Student: A tyrosine stands out in one loop of this target, an HTH rpiR-type domain-containing protein from Lachnospiraceae. How does the nanobody meet it?

The target sequence is: MLLEKLQEHKNFTAHEKDVAEYILSHLDQISELSAGELAKASYTSKATVVRLSQKLGLNGFQDLKITLTAEINQKSGSINCLQTSR

The starting nanobody is: QVQLQESGGGLVQPGGSLRLSCAASGDISNVLNMGWYRQAPGHQRELVAVKYSSGNTKYTESVKGRFTISRDNARKMVYLQMNSLKPEDTAVYYCNALILGPSGGGRRLHEYWGQGTQVTVSS

The two are predicted to dock like this:
């Protein structure tokens, strides 16, 4: 669901789209970056990263990282459980 | 420690082509971004092109379709092929790298710059 919102770009500015696309292409690295480092790496601003997090209904970039990590782990665990039960 | 050295700049007529090269020394295995900036007299330095570790690229609007960034990891080289050059492309071009430090405490982005190479587009 967070992954879907990042892909949809609903009501994102151009810079917010740049941040969202960076996140989607670097999922394994996002937990290692601060909001400022993500902004630097995506050629946007820290304010853009914060505004994107708010548009996603989250309490800042740390909440985004925690929520994203949990969603990825849940989808991987669910897929693995279904495959294993067969 | 990473060091970057540009080459391939020069004087070219409008509509011409140049290929810039950036030689990296040191360990670039943890690079997030490698790219090119430019700065014309009286202007701020601006991003031109970047290649992400994912393989994705980003270009500033004024160079899309004319410039191509590529990377040769085996030779530790990054290239900027510049076609259909315009007088507005006249600037000093800088190679840039963003490298993520080792995992664990104190992991930080590190930024490296080359010394620059002059590109002049004039009749």
């Amino acid at each position: 669901m967070l992954l879907e919102k990042l892909q949809e770009h609903k009501n994102f500015t151009a810079h917010e789209k740049d941040v969202a696309e960076y996140i989607l292409s670097h999922l394994d690295q996002i937990s290692e970056l601060s909001a400022g480092e993500l902004a630097k790496a995506s050629y946007t601003s820290k304010a853009t990263v914060v505004r994107l997090s708010q548009k996603l209904g989250l309490n800042g970039f740390q909440d985004l990282k925690i929520t994203l990590t949990a969603e990825i782990n849940q989808k991987s665990g669910s897929i693995n459980c279904l495959q294993t039960s067969r | 420690q990473v060091q970057l050295q540009e080459s391939g700049g020069g004087l070219v007529q409008p509509g011409g082509s140049l290929r810039l090269s950036c030689a990296a020394s040191g360990d670039i295995s943890n690079v997030l971004n490698m790219g090119w900036y430019r700065q014309a007299p009286g202007h701020q330095r601006e991003l031109v092109a970047v290649k992400y570790s994912s393989g994705n690229t980003k270009y500033t609007e004024s160079v899309k379709g004319r410039f191509t960034i590529s990377r040769d990891n085996a030779r530790k080289m990054v290239y900027l092929q510049m076609n259909s050059l315009k007088p507005e492309d006249t600037a000093v071009y800088y190679c840039n790298a963003l490298i993520l430090g080792p995992s664990g405490g104190g992991r930080r982005l590190h930024e490296y710059w080359g010394q620059g190479t002059q590109v002049t587009v004039s009749s």

Tutor: That is target Y43, numbering each chain sequentially rather than by an antibody scheme. Binder N33, L47, V50, Y52 and K58 surround it, while CDR3 reaches target E32, E37 and K40. All structures and outcomes here are computed, with no measurement behind them. Each mutant is built on and compared with the reference, the best design so far.

Student: What do the binder replacements S54→T and L100→I do?

Tutor: Predicted affinity decreases. In CDR2, T54 keeps serine's contact with target H26 and adds S25. In CDR3, I100 rests on target L33, which leucine only grazes, but binder R107 stops packing against target E32. Neither replacement can be blamed separately.

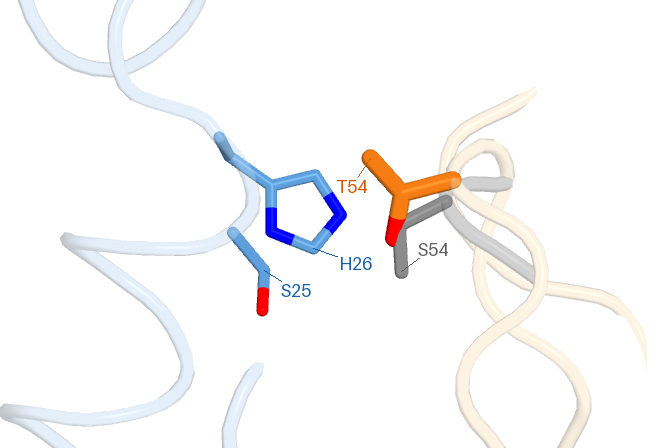
S54→T beside target S25 and H26, with the old side chain gray, the new one orange and target residues blue. The close-ups each come from a single predicted structure, whose polar contacts are dashed; the text counts only contacts that most of the models share.

Student: And S54→H alone?

Tutor: The modelled interaction gets weaker. Histidine still touches target H26, and both it and binder N56 gain hydrogen bonds to target S25. These added contacts don't explain the decline.

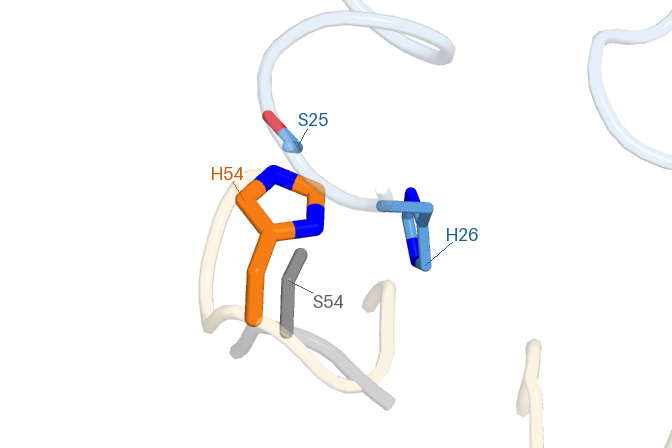
S54→H near target S25 and H26.

Student: What about S53→L with L109→H?

Tutor: Predicted affinity falls sharply, and the mutant cannot be placed reliably on the target. In the reference, CDR2's S53 brushes target H26 and Q29, while CDR3's L109 lies against target E37 and hydrogen-bonds to it through the backbone. Either replacement could be responsible.

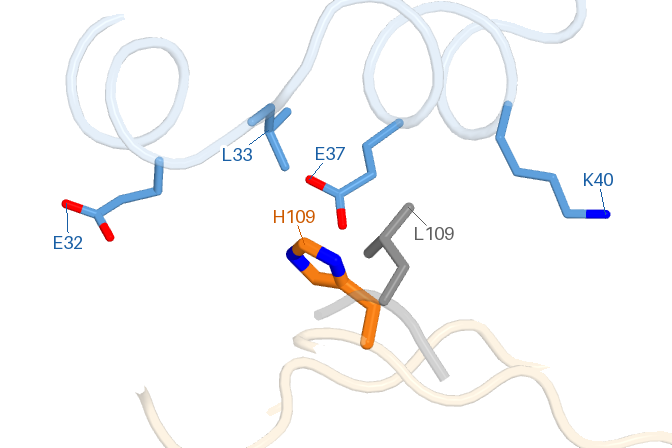
L109→H overlaid on the reference pose, with target E32, L33, E37 and K40.

Student: Suppose S53→T, S54→N and L109→K come together?

Tutor: The modelled interaction becomes much weaker, with no dependable pose. Lysine might seem a natural partner for acidic target E37, but leucine's nonpolar shape may fit better. The CDR2 replacements near target H26 could also contribute.

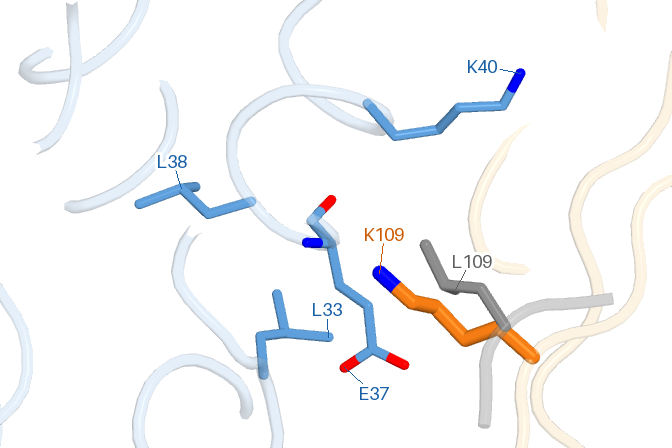
L109→K overlaid on the reference pose, with target L33, E37, L38 and K40.

Student: How do N33→S, Y52→V and L100→A fare?

Tutor: They bring a large drop in predicted affinity, leaving the geometry uncertain. In the reference, CDR1's N33 hydrogen-bonds to target Y43 and the A41 backbone, and CDR2's Y52 sits against target Y22, H26 and Y43. Shrinking both, along with binder L100, plausibly removes too much support.

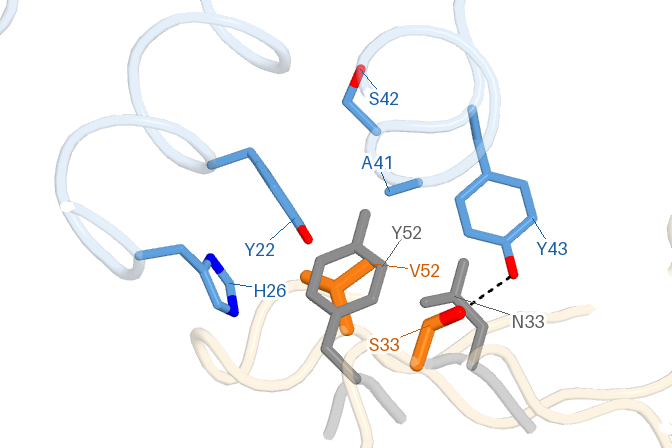
Y52→V and N33→S among target Y22, H26, A41, S42 and Y43.

Student: What happens with R108→N and E111→S?

Tutor: The modelled interaction weakens greatly, and no trustworthy arrangement emerges. Of these CDR3 residues, R108 hardly reaches target E37, whereas E111 forms a salt bridge with target K40. Losing that charge pair is the likelier cause, though it isn't isolated.

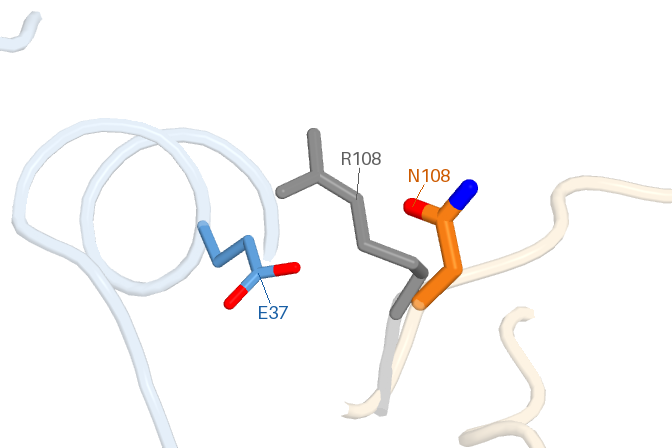
R108→N overlaid on the reference pose, beside target E37.

Student: And L100→W?

Tutor: Predicted affinity goes down. Leucine skims target E32 and L33; tryptophan presses against both, reaches E37 and hydrogen-bonds to E32. The contacts offer no explanation, but they show that touching more of the target guarantees nothing.

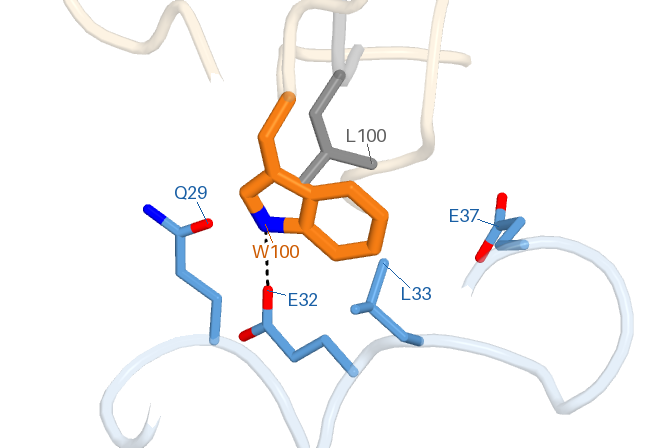
L100→W with target Q29, E32, L33 and E37.

Student: What does N30→G do?

Tutor: Predicted affinity increases, and this mutant becomes the reference. Neither residue at this CDR1 position touches the target consistently, so the effect is presumably indirect. Glycine allows unusual backbone angles and might help the loop settle.

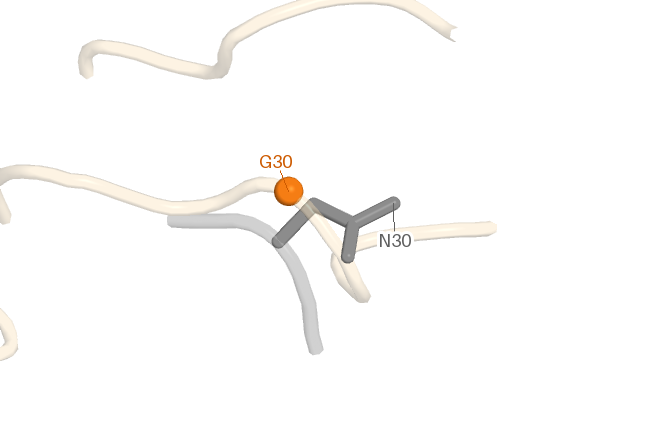
N30→G, with no target residue close enough to draw.

Student: How about L109→G?

Tutor: The modelled interaction gets far weaker, with no credible placement. In this reference, leucine leans on target E37 and K40. Glycine could in principle keep the backbone hydrogen bond to E37, so the side chain probably matters, through packing or by restraining CDR3.

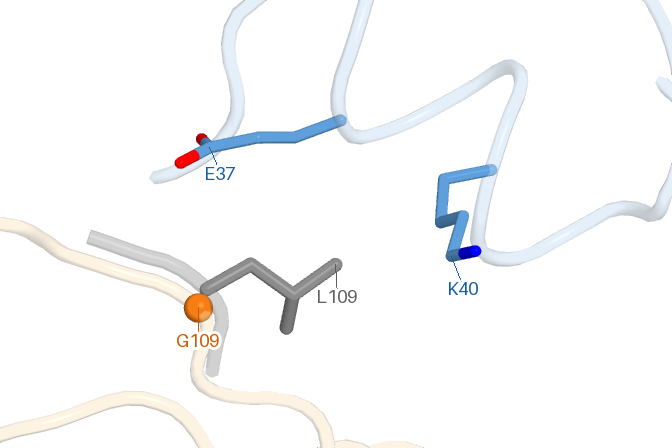
L109→G overlaid on the reference pose, with target E37 and K40.

Student: And L98→T together with L109→F?

Tutor: Predicted affinity decreases steeply, and the pose is unresolved. CDR3's L98 normally nestles against target K40 and A41. Threonine is shorter and more polar, while phenylalanine may be too bulky beside target E37, but their effects can't be separated.

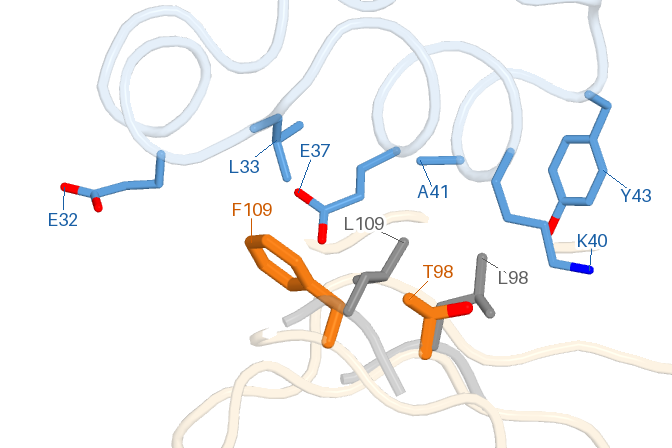
L109→F and L98→T overlaid on the reference pose, with target E32, L33, E37, K40, A41 and Y43.

Student: What comes of Y52→M and R108→A?

Tutor: The modelled interaction gets stronger, and both are carried forward. Methionine keeps tyrosine's contacts with target Y22, H26 and Y43, and its flexible chain may fit those rings better. A108, like arginine, only grazes target E37. Elsewhere, binder L32 gains packing with target Q29, and binder E111 with target K40, while binder R107 loses its packing with target E32. Neither replacement earns sole credit.

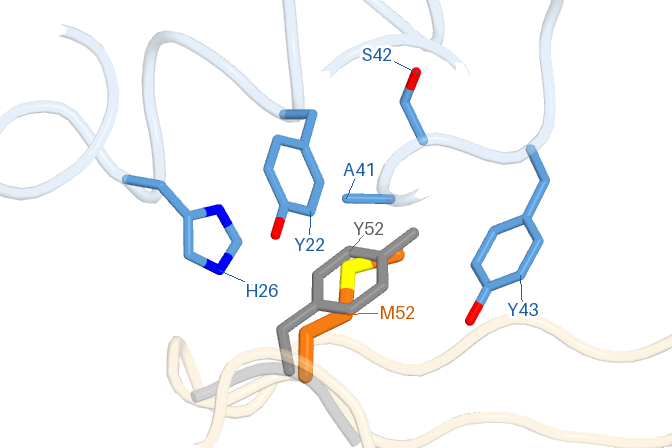
Y52→M among target Y22, H26, A41, S42 and Y43.

Student: What about L98→F?

Tutor: A large loss of predicted affinity follows. Phenylalanine touches target K40 and Y43 instead of K40 and A41, and binder E111 loses both its packing and its salt bridge with K40. The ring seems to disrupt a neighbour's charge pair.

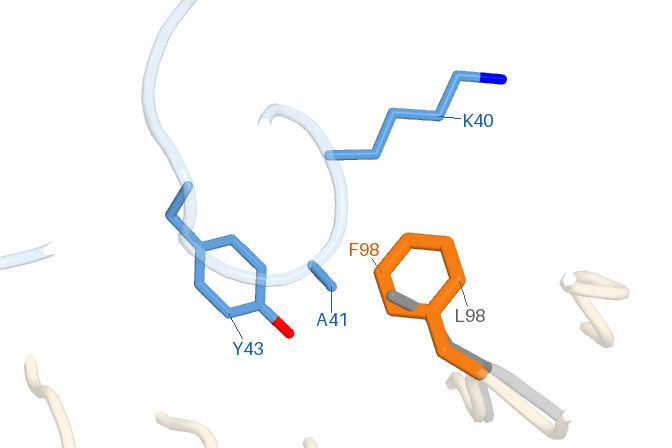
L98→F beside target K40, A41 and Y43.

Student: And S53→M with A108→R?

Tutor: The modelled interaction weakens. In the current reference, S53 hydrogen-bonds to target H26, and methionine trades that bond for packing. The restored arginine still scarcely meets target E37. The cost could come from the lost bond, the arginine or both.

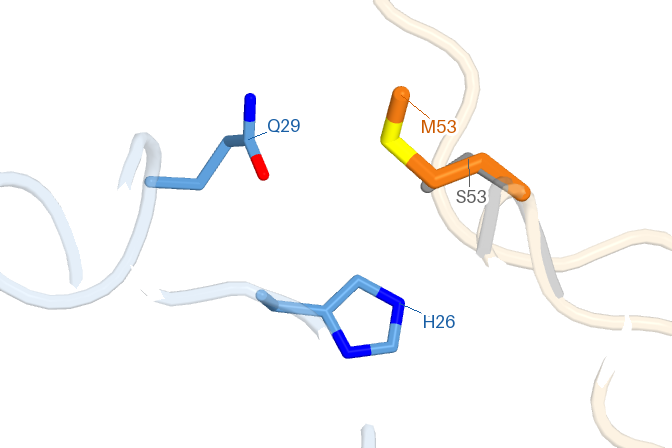
S53→M near target H26 and Q29.

Student: How do V31→A, S53→M and N56→L work together?

Tutor: Predicted affinity rises, making this the reference. In CDR2, N56 only brushes target S25, whereas L56 lies against E21 and S25 on a target helix. M53 gives up serine's hydrogen bond to target H26, but binder S54 gains one, along with packing. Position 31 in CDR1 has no lasting contact either way. Leucine's nonpolar surface is a plausible contributor, though no mutant isolates it.

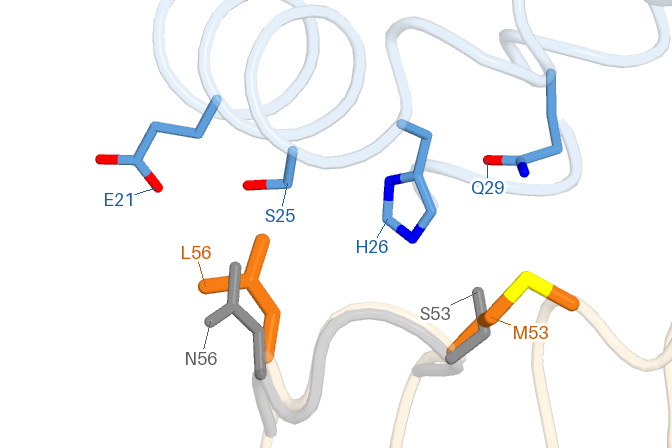
N56→L and S53→M with target E21, S25, H26 and Q29.

Student: What of S54→Y, L98→I and R107→W?

Tutor: Predicted affinity drops heavily, leaving no reliable pose. Tyrosine may crowd serine's place beside target S25 and H26, isoleucine changes the shape facing target K40 and A41, and tryptophan cannot keep arginine's salt bridge from CDR3 to target E32. Any of these could matter.

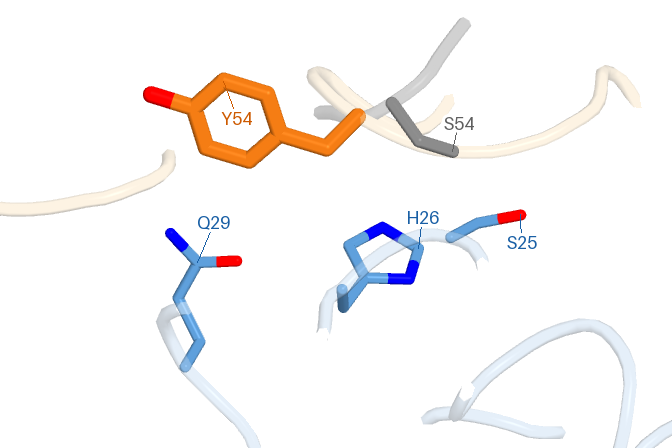
S54→Y overlaid on the reference pose, with target S25, H26 and Q29.

Student: And N33→W?

Tutor: The modelled interaction is much weaker, and the binder's position becomes uncertain. Asparagine's compact amide hydrogen-bonds to target Y43 and the A41 backbone. A bulky indole probably can neither fit there nor reproduce those bonds.

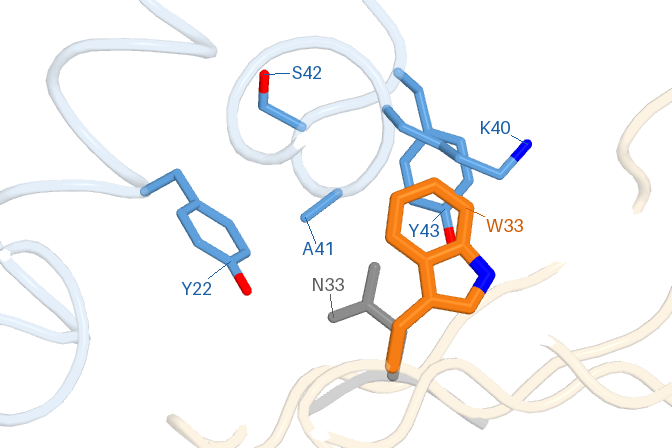
N33→W overlaid on the reference pose, with target Y22, K40, A41, S42 and Y43.

Student: Which design comes out best overall?

Tutor: The one carrying N30→G, V31→A, Y52→M, S53→M, N56→L and R108→A. Its predicted affinity is far above the starting nanobody's, and its interface is modelled with confidence.

Its sequence is: QVQLQESGGGLVQPGGSLRLSCAASGDISGALNMGWYRQAPGHQRELVAVKMMSGLTKYTESVKGRFTISRDNARKMVYLQMNSLKPEDTAVYYCNALILGPSGGGRALHEYWGQGTQVTVSS

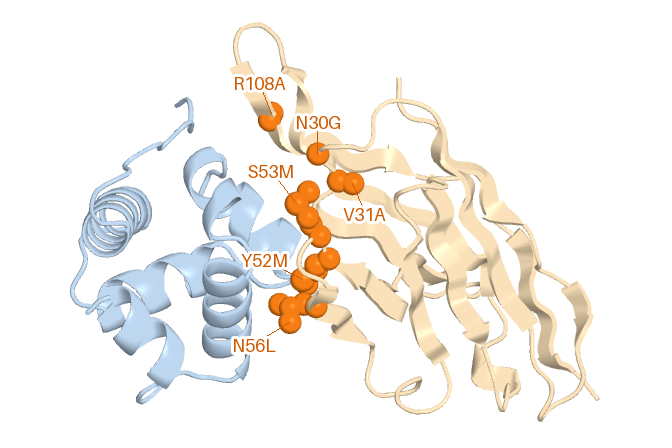
The whole final complex, with the target pale blue, the binder pale orange and side chains that differ from the start as orange spheres.

Student: So what does this target want from a binder?

Tutor: The predictions favor enclosing target Y43 with a compact hydrogen-bonding residue, binder N33, and the nonpolar L47, V50 and M52. Around that centre they retain complementary charges: binder K58 with target D18, binder R107 with target E32, and binder E111 with target K40.

They also favor leucine at binder 98, against target K40 and A41, and at binder 109, against target E37. A small serine at binder 54 suits target H26, and glycine at binder 30 appears to help indirectly. Binder L56 and A108 belong to successful combinations, as does M52, so their individual value is less certain.

The predictions argue against large rings at binder 33, 54, 98 and 100, and against stripping the side chain from 109. Above all, they favor preserving the existing fit and charge pairs, since added contacts can accompany a weaker modelled interaction.